# Designing an antibody against the TRAM domain of RimO

The surface that this binder covers is a patch of β-strands and connecting loops, rich in acidic side chains, with arginines and hydrophobic residues scattered among them. It belongs to the TRAM domain of the ribosomal protein uS12 methylthiotransferase RimO from Desulfitobacterium hafniense. The binder is an antibody Fv. All structures and binding outcomes here come from computation, and none has been measured.

Target sequence: QRWVGQTLKVLIEEALPDQRWVGRSEGDAPEIDGVVYVDSPGELEIGDFVLVKITRADSYDLMGEVVQ

Starting design: VH: EVQLEESGPELVKPGASVKISCKASGYDITMYSMNWLRQKPGQGLEWIGWVRGDRTNYNEKFKDKATLTADTSSSIVYMHLSSLTSDDNAVYFCTRFDFIGSDAYWGEGTLLTVSS VL: DILMTQTPLSLPVSLGDQASISCRSSQSLKLKSGHNLLEWYLQKPGQSPTLLIYKASNRYSGVPDRFSGSGSGTDFTLKISRVEAEDLGVYYCFQSRYAPLTFGAGTKLEVK

Predicted structure:
Amino acid sequence: QRWVGQTLKVLIEEALPDQRWVGRSEGDAPEIDGVVYVDSPGELEIGDFVLVKITRADSYDLMGEVVQ
Amino acid sequence: EVQLEESGPELVKPGASVKISCKASGYDITMYSMNWLRQKPGQGLEWIGWVRGDRTNYNEKFKDKATLTADTSSSIVYMHLSSLTSDDNAVYFCTRFDFIGSDAYWGEGTLLTVSS
Amino acid sequence: DILMTQTPLSLPVSLGDQASISCRSSQSLKLKSGHNLLEWYLQKPGQSPTLLIYKASNRYSGVPDRFSGSGSGTDFTLKISRVEAEDLGVYYCFQSRYAPLTFGAGTKLEVK
């Protein structure tokens, strides 16, 4: 919840079969211990950093959309 | 508020084709895959495939039966089913899965009946 | 394809009983992070499925705490601590780790 609405720099680590991605944040908060699930209108490359606007969160993980 | 509105029930003859629609509102459909599922009477759920803009991925079982397209300007996703037989009798759902978040959205289902 | 095996296929209960449903996948559903892409859905007659549990153990918003999910890798369990009439229907497990996306065959929870 604290991170919803913020834009984080996210390292893309895995692809999912439905055009979604999994990554890790390079955020300022040390308590971001989970992963970031990323929606993108286009393909992302594993190993790249992207800017992600956070739209949802659960206890440990975040979800957001790529900012173009 | 996200809503998925499917087209109404279809009654068609064997050998015909049908195009089922799913109108999405409340979000940008270019950001999420739209999935289609089939549920035959009294049976479980089968994944047909997804579409997102110009991109698709199909369950191999359905690649010769179903064609998924999207009209992003109107926010409508379509599923075209060809060469219909009674084996295609089912309810067809569009859905935007939410594997990690707080929202999961399903259409109400489109009943397809293929009659002789 | 990932095979999702649910047991039992039919689960007759008395209201107030505990219910337990098993789902086994033919391959691990675990991400590199250790999270499992396994969901549980309830489908009531004439309705679309509704999400109960995501990531194997997280309750979806609005789902009562009598529902709990557990398990990891290939073995998963849904428990209902005290079955209520509104809980009757068919429960499906679902995996989204690998294409094609696959469901279990369903478990019908019904009053005996």

The prefixes H: and L: mark the antibody's heavy and light chains, and residues without a prefix belong to the target. Numbering runs sequentially along each chain, not by an antibody scheme. Each design is made from the incumbent, the best design so far, and is compared with it.

## 1. H:Asp98Ser/L:Lys55Arg

Both edits alter charge pairs. H:Asp98, in CDR-H3, forms a salt bridge with Arg56, while L:Lys55, in CDR-L2, pairs with Asp58 and Asp61.

By the model, this design is about as likely to bind as the starting one, which remains the incumbent. H:Ser98 gives up the salt bridge and only grazes Arg20. L:Arg55 keeps both acidic partners and also lies against Tyr37. The loss and gain may cancel, or neither may matter much.

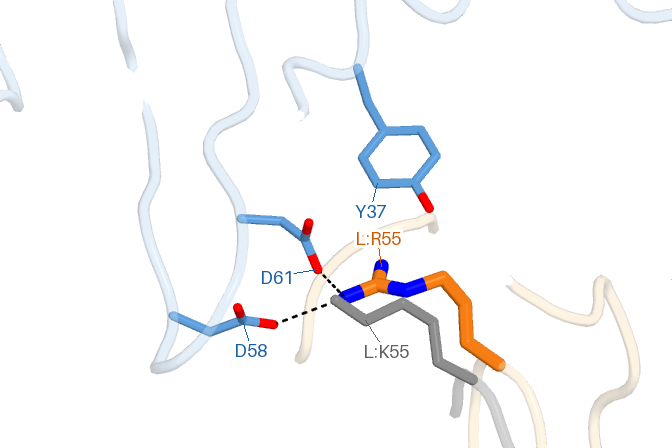
L:Lys55Arg beside Tyr37, Asp58 and Asp61, with the old side chain in gray, the new one in orange and target residues in blue. Each close-up shows one of several predicted models, with close polar atoms joined by dashes; the text goes by what most predictions agree on, which may be fewer bonds.

## 2. H:Asn57Gly

H:Asn57 sits in CDR-H2, where it makes only glancing contact with Pro17. The edit removes its side chain.

The change is expected to enhance affinity, and this design becomes the incumbent. Glycine makes no stable target contact, but other residues adjust: H:Arg55 hydrogen-bonds to Gln19, H:Asp98 meets Met63 and H:Phe99 meets Val22, while H:Ser33 loses its packing against Asp18. The benefit is probably indirect, with a smaller, more flexible residue letting the loops settle differently.

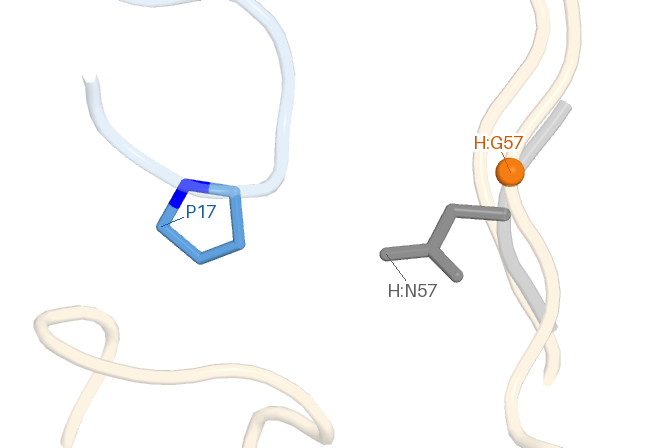
H:Asn57Gly, shown with Pro17.

## 3. H:Trp50His/L:Leu101Val

Two side chains around the Pro17 turn shrink. H:Trp50, in CDR-H2, hydrogen-bonds to the Pro17 backbone and rests against Asp18 and Gln19. L:Leu101, in CDR-L3, lies against Pro17 itself.

The model finds this design less likely to bind, so neither edit is kept. H:His50 touches and hydrogen-bonds to Asp18, but L:Val101 hardly reaches Pro17. The antibody repositions, giving H:Arg52 salt bridges to Asp39 and Glu65 while H:Met31 leaves Asp39, Ser40 and Pro41. A looser grip on the turn plausibly outweighs the new charge pairs, though either edit could be responsible.

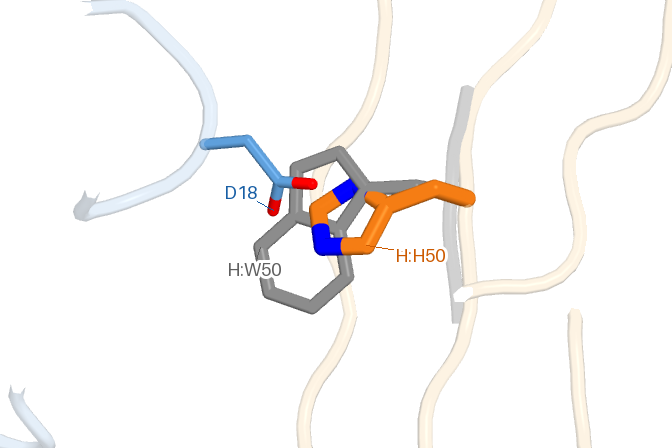
H:Trp50His beside Asp18, with the old binder overlaid on the new pose.

## 4. H:Ile100Asn

H:Ile100, in CDR-H3, nestles against Arg56, Ala57 and Met63. Asparagine is similar in size but polar.

This edit is expected to reduce affinity, and the incumbent stands. Of those partners, H:Asn100 retains only Met63. H:Phe99 also loses Val22, and hydrogen bonds from L:Lys32 to the Glu13 backbone and from L:Ser96 to Arg20 disappear. In this pose the amide seems to surrender nonpolar contact without finding hydrogen bonds in return.

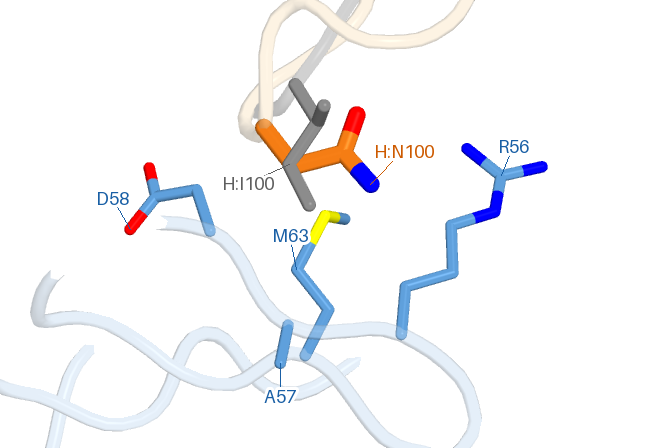
H:Ile100Asn with Arg56, Ala57, Asp58 and Met63.

## 5. H:Arg55Tyr/L:Ser33Asp

H:Arg55, in CDR-H2, forms a salt bridge with Glu43, touches Gly42, and hydrogen-bonds to Gln19 and the Pro41 backbone. L:Ser33, in CDR-L1, merely brushes Glu14, Arg24 and Val35.

With both replaced, binding is less likely, by the model, and the edits are dropped. H:Tyr55 only skims Gln19 and Pro41. L:Asp33 contacts Val35 but brings a negative charge close to Asp61, and H:Trp50 loses its bond to the Pro17 backbone. Removing a cation and adding an anion could each hurt on this acidic surface.

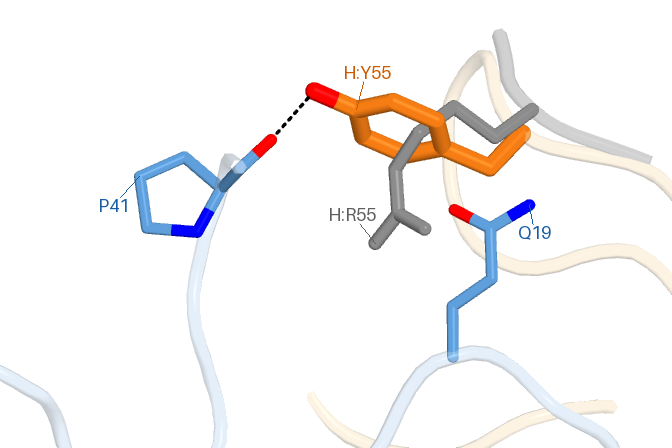
H:Arg55Tyr near Gln19 and Pro41, with the old binder superimposed on the new pose.

## 6. H:Ile100Asn/L:Ser96Arg

The isoleucine against Arg56, Ala57 and Met63 again becomes asparagine. This time L:Ser96, a CDR-L3 residue that hydrogen-bonds to Arg20, also changes.

Together the edits are expected to enhance affinity, and both pass into the new incumbent. The antibody sits differently on the target. H:Asn100 now lies against Tyr37 and hydrogen-bonds to Asp58 and Asp61. H:Tyr32 gains a hydrogen bond to Arg56, H:Ser33 and H:Arg52 gain bonds to Asp18, and H:Met31 withdraws from Asp39, Ser40 and Pro41.

L:Arg96 itself makes only slight contact with Pro17. Comparison with design 4 suggests that it helps by favoring a pose in which the asparagine has polar partners. Its effect without that asparagine is untested.

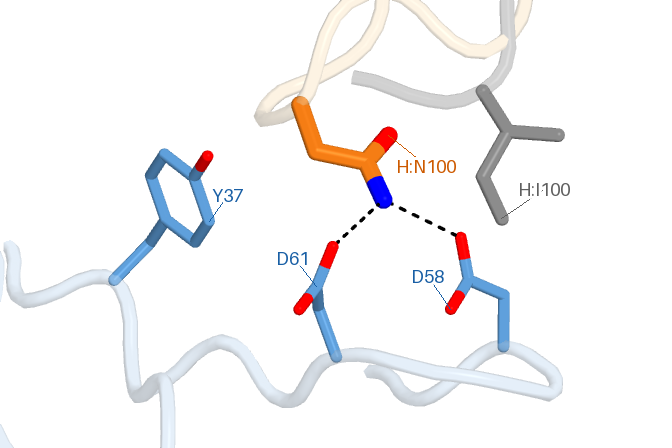
H:Ile100Asn with Tyr37, Asp58 and Asp61, the old binder overlaid on the new pose.

## 7. L:His35Gln

L:His35, in CDR-L1, hydrogen-bonds to the target's Asp33 and leans on Val35.

Affinity is expected to stay about the same, and the incumbent is retained. L:Gln35 hydrogen-bonds to Tyr37 and Asp61 instead. The flexible amide apparently trades one set of partners for another of similar worth.

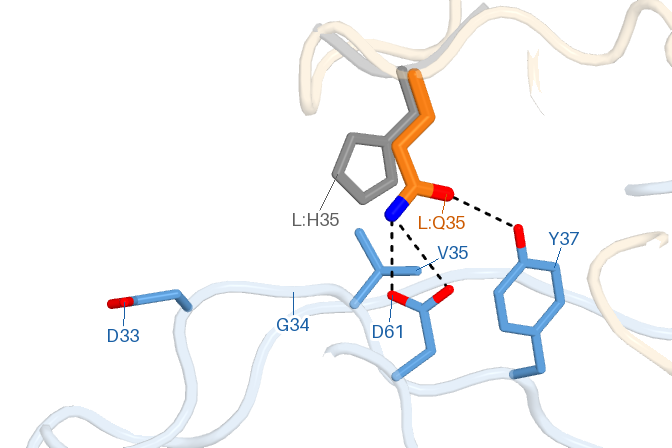
L:His35Gln among Asp33, Gly34, Val35, Tyr37 and Asp61.

## 8. L:Arg97Leu

L:Arg97, in CDR-L3, makes a salt bridge with Glu14 and a hydrogen bond to the Ala15 backbone. Leucine can form neither with its side chain.

The design is neither more nor less likely to bind, by the model, and is set aside. L:Leu97 lightly touches Ala15, Leu16 and Pro17, and L:Leu31 loses contact with Val22. The arginine's interactions may be worth little overall, since water competes well for surface charges.

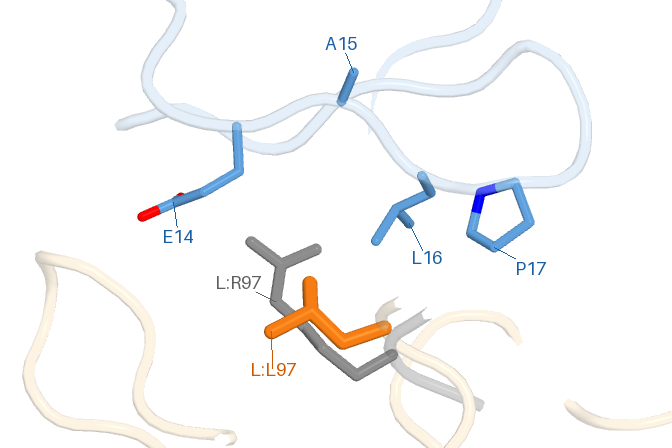
L:Arg97Leu beside Glu14, Ala15, Leu16 and Pro17.

## 9. H:Met31Glu/L:His35Gln

In the incumbent's pose, H:Met31 of CDR-H1 is only just in reach of Thr55 and Met63. Its replacement accompanies the glutamine edit at L:His35, which contacts Asp33 and Val35.

This pair makes binding more likely, by the model, and the design takes over as incumbent. L:Gln35 touches Val35 and hydrogen-bonds to Asp61, while H:Tyr32 gains contact with Met63. Because the glutamine alone makes little difference in design 7, the gain seems to need H:Glu31, by itself or in combination. Yet this glutamate sits near the like charge of Glu65, so its own contacts do not explain the result.

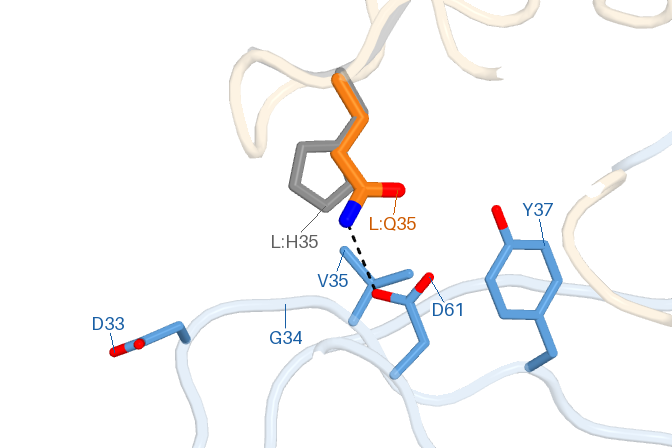
L:His35Gln with Asp33, Gly34, Val35, Tyr37 and Asp61.

## 10. H:Arg52Lys/L:Asn58Trp

H:Arg52, in CDR-H2, forms salt bridges with Asp18 and Asp39 and hydrogen-bonds to the backbones of Asp18 and Gln19, although it lies near the positive Arg20. L:Asn58, in CDR-L2, grazes Tyr60.

No real change in affinity is expected, and neither edit is carried forward. H:Lys52 keeps only the Asp39 salt bridge, while L:Trp58 rests against Tyr60 and H:Arg55 picks up Gln19. These new contacts may offset the loss of arginine's broader hydrogen bonding.

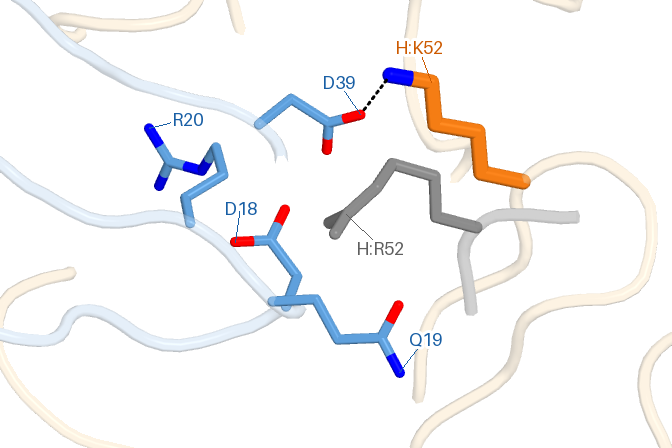
H:Arg52Lys with Asp18, Gln19, Arg20 and Asp39.

## 11. H:Phe99Asn

H:Phe99, in CDR-H3, fits among Tyr37, Arg56, Asp61, Leu62 and Met63, and its backbone hydrogen-bonds to Arg20.

Asparagine here is expected to reduce affinity, so the phenylalanine stays. H:Asn99 still bonds to Arg20 and touches Tyr37 and Met63, but the other partners are lost, as is the contact of H:Tyr32 with Met63. A polar amide is probably a poor match for the nonpolar surface of Tyr37 and Met63.

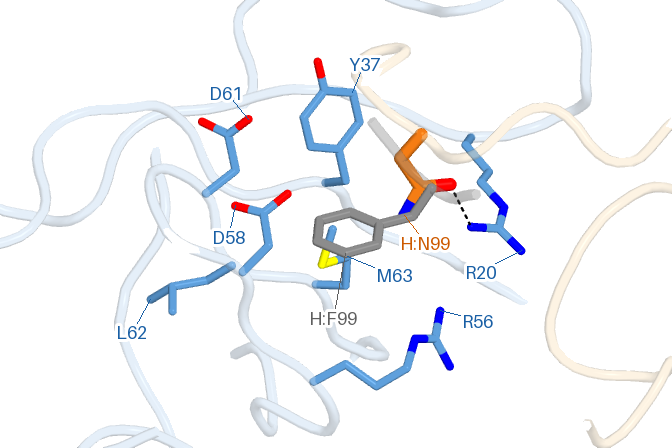
H:Phe99Asn amid Arg20, Tyr37, Arg56, Asp58, Asp61, Leu62 and Met63.

## 12. H:Arg52Lys/L:Ala99Trp

Lysine again replaces the arginine that engages Asp18, Gln19 and Asp39. The accompanying edit enlarges L:Ala99, which touches Pro17 from CDR-L3.

By the model, the result is less likely to bind, and the incumbent holds. H:Lys52 again retains only Asp39, and H:Ser33 loses its hydrogen bond to Asp18. For all its bulk, L:Trp99 finds no partner beyond Pro17. The contrast with design 10 suggests that this tryptophan is poorly accommodated, or that it fails to offset a cost of the lysine.

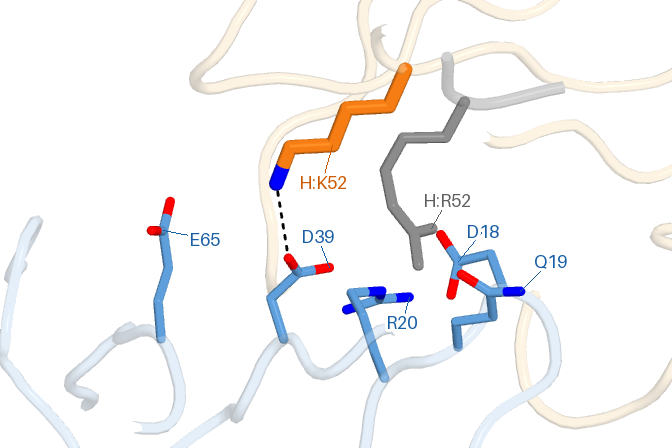
H:Arg52Lys with Asp18, Gln19, Arg20, Asp39 and Glu65.

## 13. L:Asn58Lys

L:Asn58, at the fringe of the interface near Tyr60, becomes a longer, positively charged residue.

Expected affinity is essentially unchanged, and the edit is not adopted. L:Lys58 lies along Tyr60 but forms no salt bridge. Extra contact at this edge seems to add little.

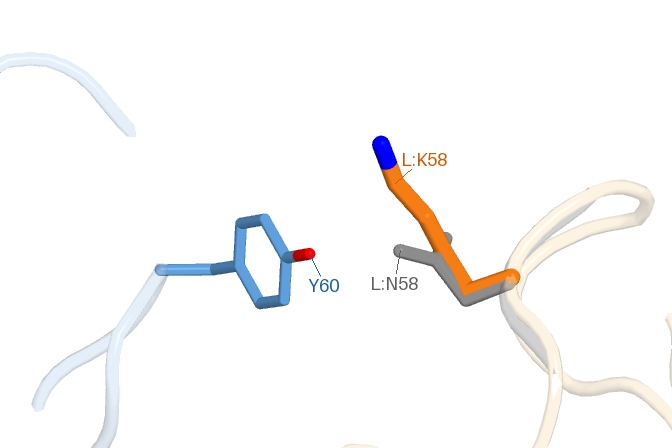
L:Asn58Lys next to Tyr60.

## 14. H:Phe99Val/L:Ala99Pro

H:Phe99, which spans Tyr37, Arg56, Asp61, Leu62 and Met63, becomes a smaller hydrophobic residue. L:Ala99, against Pro17, becomes proline.

The model rates this design about as likely to bind as the incumbent, which stays in place. H:Val99 contacts Arg20, Tyr37 and Met63, L:Pro99 still meets Pro17, and the H:Glu31 backbone gains a hydrogen bond to Arg20. Set against design 11, this suggests that nonpolar character matters more than an aromatic ring at H:99, although the proline could be compensating.

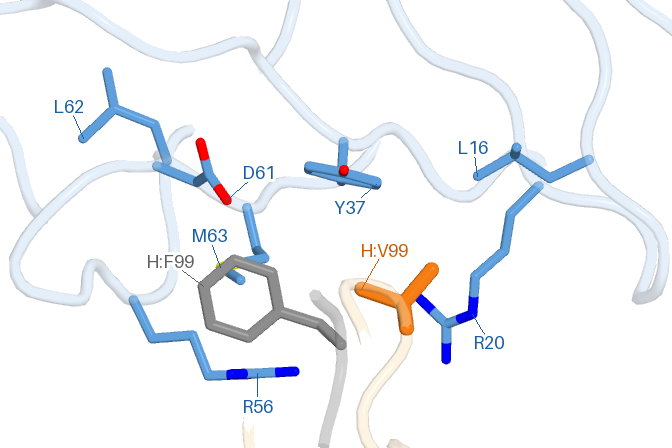
H:Phe99Val with Leu16, Arg20, Tyr37, Arg56, Asp61, Leu62 and Met63.

## 15. L:Lys32Arg

L:Lys32, in CDR-L1, lies against Glu13 and Glu14 and hydrogen-bonds to Glu14 through its own backbone.

The swap is expected to leave affinity much as it is, and the lysine is kept. L:Arg32 reproduces the same contacts, presumably because a backbone bond and a long side chain are available to either residue.

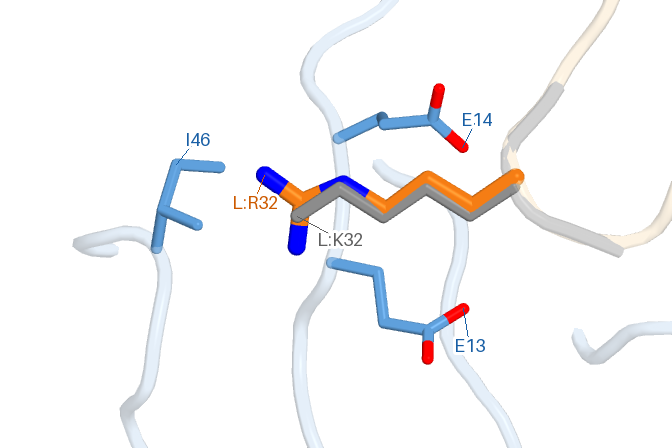
L:Lys32Arg near Glu13, Glu14 and Ile46.

## What the target wants from a binder

The best design overall is design 9, which carries H:Met31Glu/H:Asn57Gly/H:Ile100Asn/L:His35Gln/L:Ser96Arg. By the model, it is far more likely to bind than the starting antibody, and its interface is predicted with confidence.

Final design: VH: EVQLEESGPELVKPGASVKISCKASGYDITEYSMNWLRQKPGQGLEWIGWVRGDRTGYNEKFKDKATLTADTSSSIVYMHLSSLTSDDNAVYFCTRFDFNGSDAYWGEGTLLTVSS VL: DILMTQTPLSLPVSLGDQASISCRSSQSLKLKSGQNLLEWYLQKPGQSPTLLIYKASNRYSGVPDRFSGSGSGTDFTLKISRVEAEDLGVYYCFQRRYAPLTFGAGTKLEVK

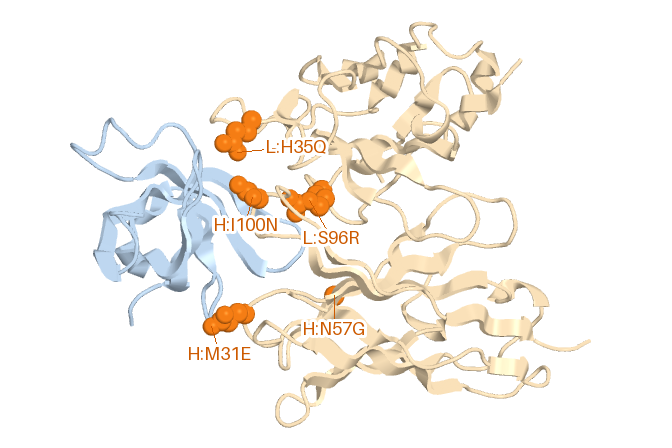
The final complex, with the target in pale blue, the binder in pale orange and the side chains that differ from the start as orange spheres.

At the center, the predictions favor a nonpolar side chain at H:99 against Tyr37 and Met63. Next to it, they favor H:Asn100 bonding to Asp58 and Asp61, but only in company with L:Arg96. Around the turn from Pro17 to Gln19, they favor keeping the bulky H:Trp50 and L:Leu101, with hydrogen bonds from H:Ser33 and H:Arg52 and a compact residue at L:99.

The target's acids are met by cations: H:Arg52 and H:Arg55 at Asp39, and L:Lys55 at Asp61. Charge pairing is not the whole story, however. L:Arg97 can give up its salt bridge with little predicted cost, and the preferred design leaves H:Glu31 near Glu65 and L:Arg96 near Arg20. Glycine is favored at H:57, apparently for indirect reasons, while L:32, L:35 and L:58 tolerate the substitutions tried.

The predictions argue against asparagine at H:99, or at H:100 without polar partners. With less certainty, because these edits come in pairs, they also discourage shrinking the side chains around Pro17, placing tryptophan at L:99, removing the cation at H:55 and bringing an acid close to Asp61.